Substitutions in a minibinder against a Stappiaceae immunoglobulin-like protein

The target is the bacterial spore germination immunoglobulin-like domain-containing protein from Stappiaceae.

Target sequence: MQKGFFARQAVRGALFLAATTLSCASFAQTGSPDFPKPEGALADSLAALSSAWNTSGLAFTAATFAKAPASGYGQYTPRGTSAFAADEPLTVYAEPVGYGFSSLDAGYSYSLQASFRLLNTTGQVLAAQDGFADFSGTTRSAKRELPASLSFQFSGLPAGDYMLETTFTDKIGEKSGTITLPFSITASQ

Starting binder: QQRRRRGITVLAFRTPDGGALAVLIVATSFDDDDDDDEDEEEEEEEEEERGRAYFRRLLAAAQ

All structures here are computer models of target and binder together, so every outcome is predicted rather than measured.

What happens with L11I in the binder's first strand, plus A22S and I25K in its second?

Prediction: Computed binding falls sharply, and no reliable complex emerges. Beforehand, L11 rests against target F116 and Q129, A22 pairs with target S155 through its backbone, and I25 sits among target F116, F132 and F152. Burying a charged lysine among those rings is the likeliest problem, though it is not tested alone.

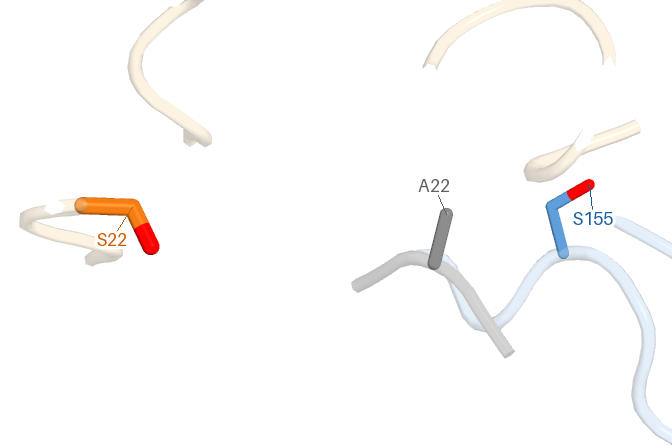
A22S overlaid on the earlier pose near target S155, with the old side chain gray, the new one orange and the target blue. Only one of the repeated predictions is pictured each time, with dashes for its possible hydrogen bonds; some don't hold up in repeat predictions, and the text doesn't count them.

Back on the starting design, what about G7Q in the first strand and F55V in the helix?

Prediction: Computed binding goes up, and both substitutions are kept. Where glycine has no lasting contact, Q7 lies against target A133 and hydrogen-bonds to the backbone of D134. The smaller V55 gives up packing against target Q153 and only grazes S155. Either substitution could account for the gain.

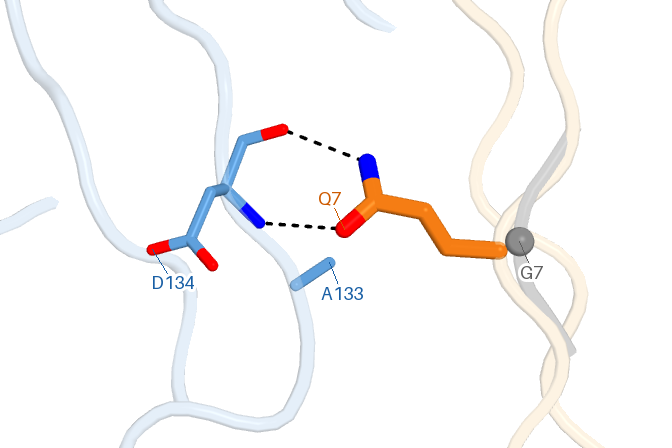
G7Q beside target A133 and D134.

How does the design respond to Q7S with the helix substitution R52K?

Prediction: Computed binding holds level, so neither is kept. The short serine loses the hydrogen bond to target D134, lysine loses arginine's bond to target Q153, and binder T9 stops packing against target F132. These contacts appear dispensable here.

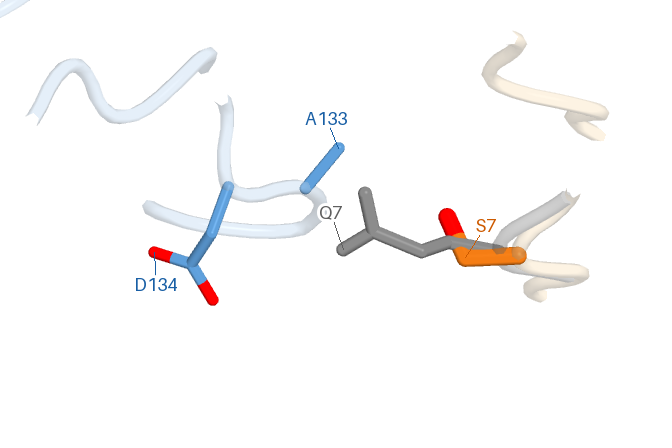
Q7S with target A133 and D134.

Suppose the second strand takes A20P and the helix L59F?

Prediction: There is no clear predicted effect, and the pair is set aside. Like alanine, P20 only brushes target S155 and G156. The larger F59 reaches target G156 as well as S155, and binder V23 now meets target F116, but the added contact brings no evident benefit.

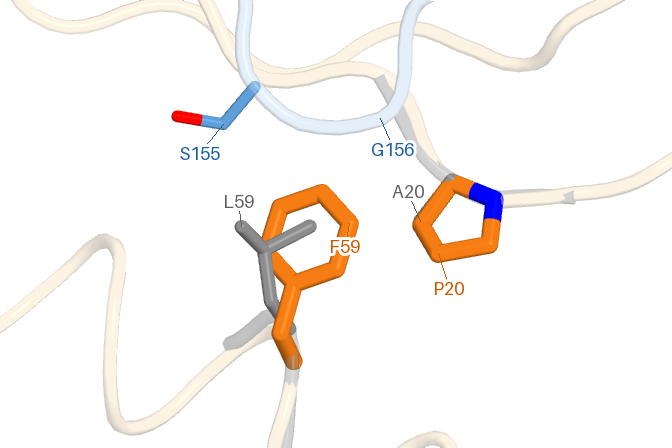
L59F and A20P near target S155 and G156.

What if L59F comes instead with V26I and A27P in the second strand?

Prediction: The result is a large predicted loss, with no dependable placement of the binder. In the best design so far, V26 pairs backbone to backbone with target S151, while A27 lightly touches target A133, F135, S149 and L150. Proline lacks an amide hydrogen and restricts the backbone, so it plausibly distorts the middle of this paired strand.

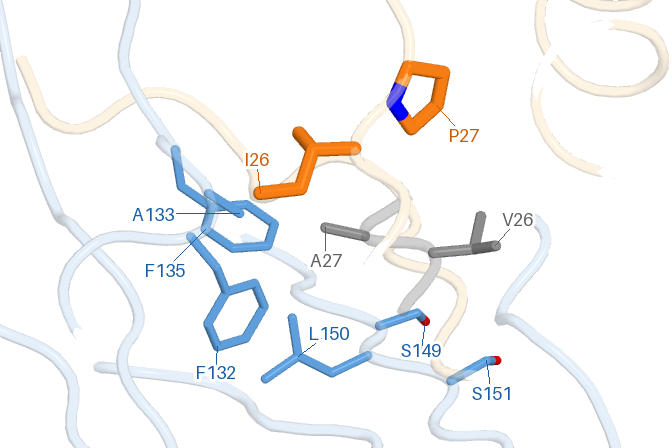
V26I and A27P overlaid on the earlier pose, near target F135, S149, L150 and S151.

How do V26L and T28R fare along the same strand?

Prediction: This variant is a poorer predicted binder. Both backbone bonds, to target S151 and S149, survive. Farther along, however, binder F30 loses target G72 and P147, and binder D32 loses its salt bridge to target K143. The new side chains may shift the strand's end and the adjoining loop.

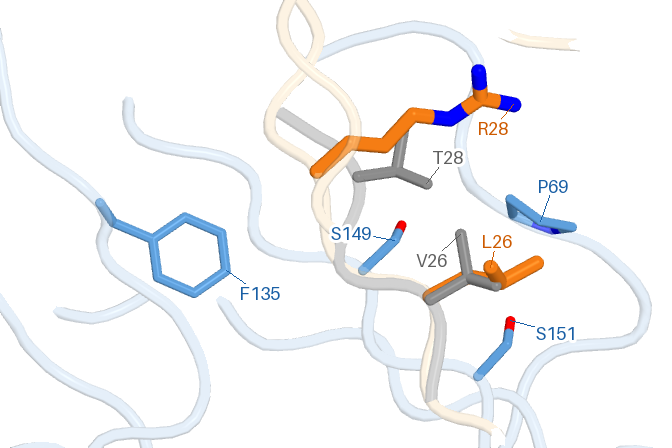
T28R and V26L with target P69, F135, S149 and S151.

What follows from F13I in the first strand and R52Q in the helix?

Prediction: Computed binding stays about the same, and neither carries forward. Isoleucine retains target A127 but loses A128, while Q52 merely skims target Q153. Again, the hydrogen bond from binder R52 seems optional.

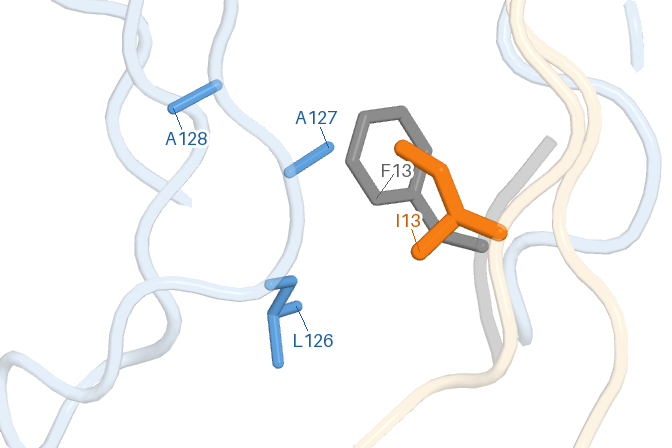
F13I beside target L126, A127 and A128.

What do V23Q and I25F do to the second strand?

Prediction: The predicted effect is strongly negative, leaving the bound arrangement uncertain. V23 ordinarily meets target F154, next to the phenylalanines surrounding binder I25. Glutamine brings a polar amide to this oily surface, and another ring may crowd it. Either could be responsible.

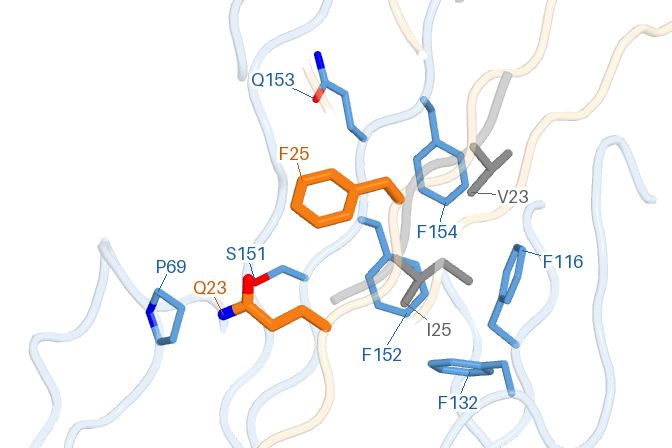
I25F and V23Q among target F116, F132, F152 and F154.

And L11F in the first strand, paired with L24I in the second?

Prediction: Computed binding is essentially unchanged, so the best design so far stands. F11 keeps target Q129 and trades F116 for F132, while binder T9 loses its hydrogen bond to target F132. I24 preserves the backbone pairing with target Q153, a bond that uses no side-chain atoms.

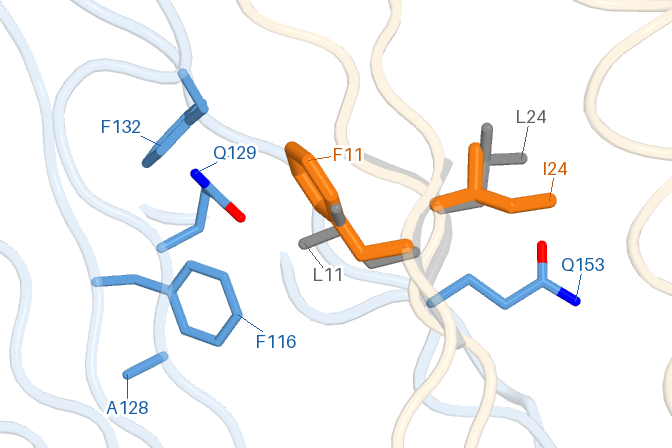
L11F and L24I with target F116, Q129, F132 and Q153.

Where do I25Y and V26A lead when combined with V55K in the helix?

Prediction: Computed binding drops steeply, and the model settles on no convincing complex. Tyrosine puts bulk and a hydroxyl where isoleucine fits among the target's phenylalanines. Alanine favors strands less than valine, which could weaken pairing with target S151, and lysine adds charge near target S155. Suspicion again falls on binder position 25, without proof.

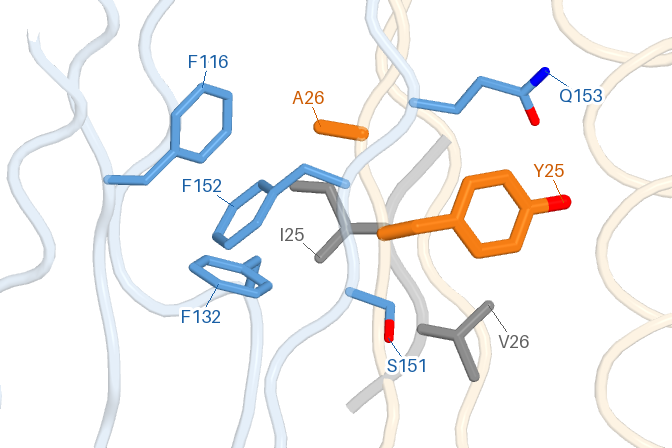
I25Y and V26A near target F116, F132, S151 and F152.

What comes of R4N in the first strand with A27M and T28F in the second?

Prediction: This is a far poorer predicted binder, with no trustworthy pose. R4 has only a glancing contact with target S71 to lose. The other substitutions enlarge residues near target F135 and S149, so crowding along the paired strand is a reasonable guess.

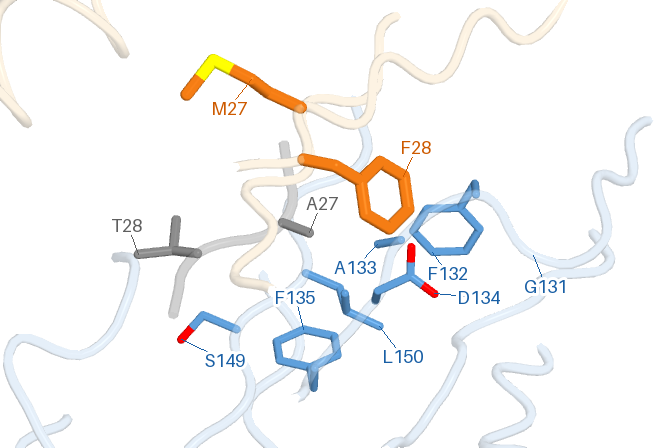
T28F and A27M overlaid on the earlier pose, near target A133, F135, S149 and L150.

How about V23I and F30I, toward opposite ends of the second strand?

Prediction: Neither a predicted gain nor a loss emerges, and both are left behind. The extra carbon of I23 reaches target F116 alongside F154. I30 gives up target A70 but holds S71, G72 and P147, and binder T28 picks up target P69. An aromatic ring seems unnecessary at position 30.

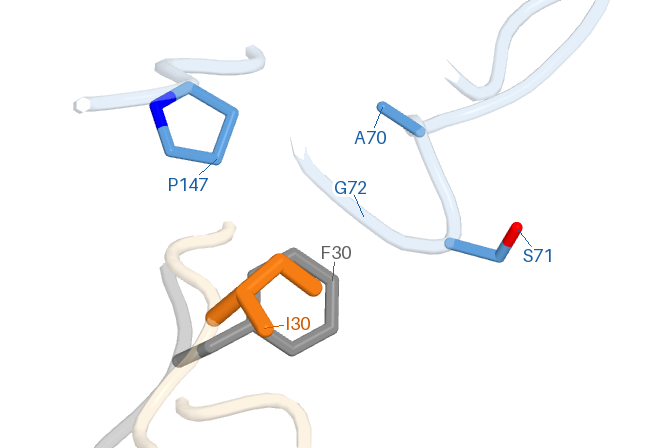
F30I against target A70, S71, G72 and P147.

What is the effect of P16H, in the loop between the strands, together with T28I?

Prediction: A large predicted loss follows, and the binder's position becomes unreliable. P16 normally rests on target Q124 and L126, and T28 pairs with target S149. Removing proline may loosen the loop, or threonine's small polar side chain may matter. The contacts do not settle which.

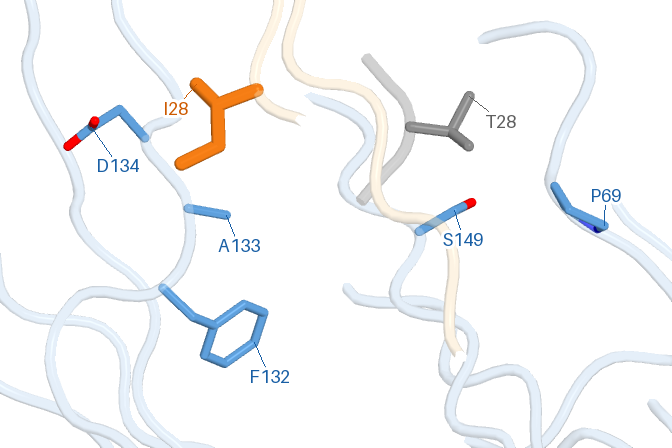
T28I overlaid on the earlier pose, near target P69, D134 and S149.

What happens with A22V and L24M in the second strand and V55Q in the helix?

Prediction: The predicted effect is positive, and all three join the best design so far. V22 and M24 retain their backbone bonds to target S155 and Q153. Where valine barely reaches, Q55 hydrogen-bonds to target S155 and the backbone of Q153. Its amide suits this polar strand edge, although valine's preference for strands at position 22, or the methionine, may also contribute.

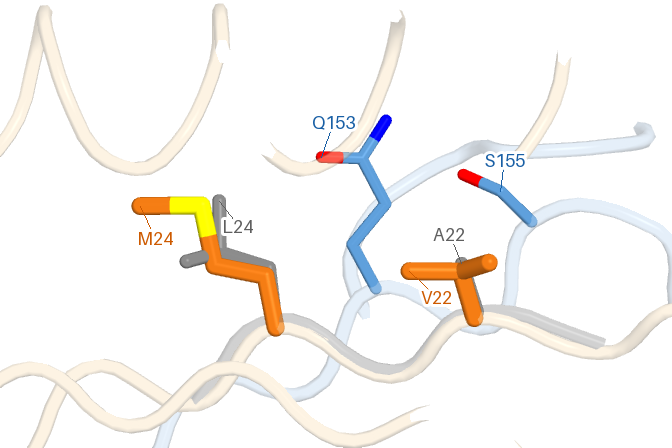
A22V and L24M alongside target Q153 and S155.

From this design, what do Q7G and Q55M bring?

Prediction: Computed binding goes down. Glycine loses contact with target A133 and D134, while methionine lies against target Q153 without glutamine's hydrogen bonds. Binder F13 gains contact with target A128, evidently too little to compensate. Since serine was tolerated at position 7, position 55 may matter more, though glycine could also loosen the first strand.

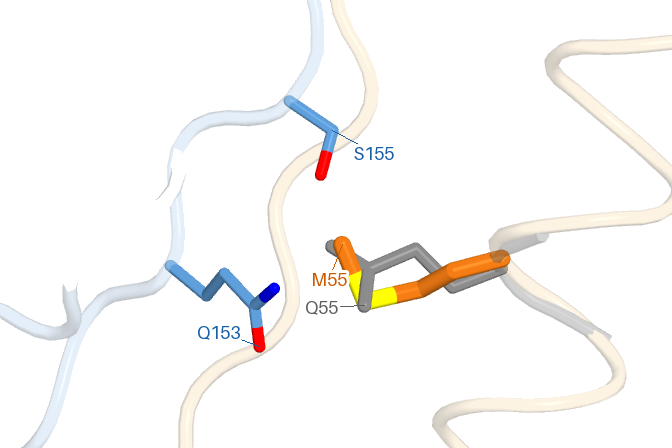
Q55M beside target Q153 and S155.

What if V23I is paired with R4K?

Prediction: Computed binding is much the same, and neither is adopted. K4 keeps the positive charge and only skirts the target loop from P69 to S71. I23 again adds target F116 to its contact with F154, without apparent advantage.

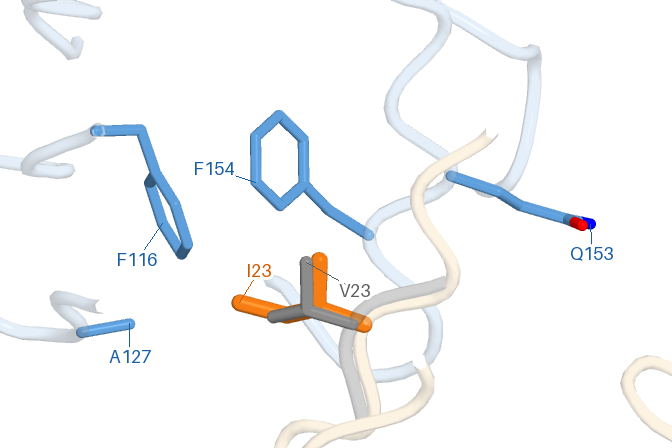
V23I with target F116, A127, Q153 and F154.

How do Q7I, I25N and R52S behave together?

Prediction: Computed binding goes far down, with no credible complex. I7 replaces a residue that bonds to target D134, whereas R52 by now has no steady contact to lose. Asparagine places a polar group among target F116, F132 and F152, probably the main cost, since every trial replacing binder I25 gives a large predicted loss.

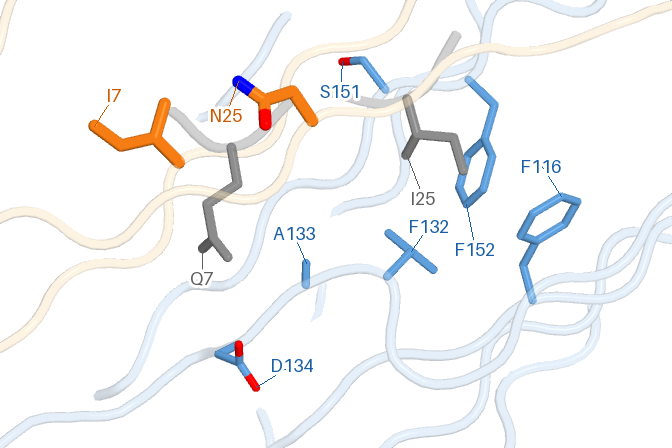
I25N and Q7I near target F116, F132, A133, D134 and F152.

The best design overall carries G7Q, A22V, L24M and F55Q. It is a better predicted binder than the start, and its interface is modelled with confidence.

Final binder: QQRRRRQITVLAFRTPDGGALVVMIVATSFDDDDDDDEDEEEEEEEEEERGRAYQRRLLAAAQ

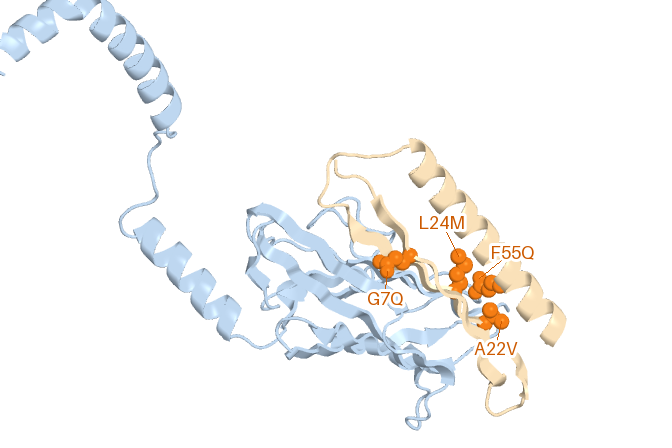
The final complex, with the target pale blue, the binder pale orange and side chains that differ from the start as orange spheres.

What, then, does this target want? The predictions favor a binder strand whose positions 22, 24, 26 and 28 pair with the backbone of target S155, Q153, S151 and S149. Between them, they favor aliphatic side chains facing the target's phenylalanines: valine or isoleucine at 23, isoleucine at 25 and a small alanine at 27. Binder positions 11, 13 and 30 accept either aliphatic or aromatic residues in the combinations tried. At the edges, the favored design has hydrogen-bonding glutamines at 55 and 7, though serine is tolerated at 7.

The predictions argue against charged, polar or aromatic residues at 25, proline or bulk at 27, and replacing T28, and they suggest caution with a polar residue at 23 or the removal of P16. Each warning is an inference, because these substitutions always come in combination.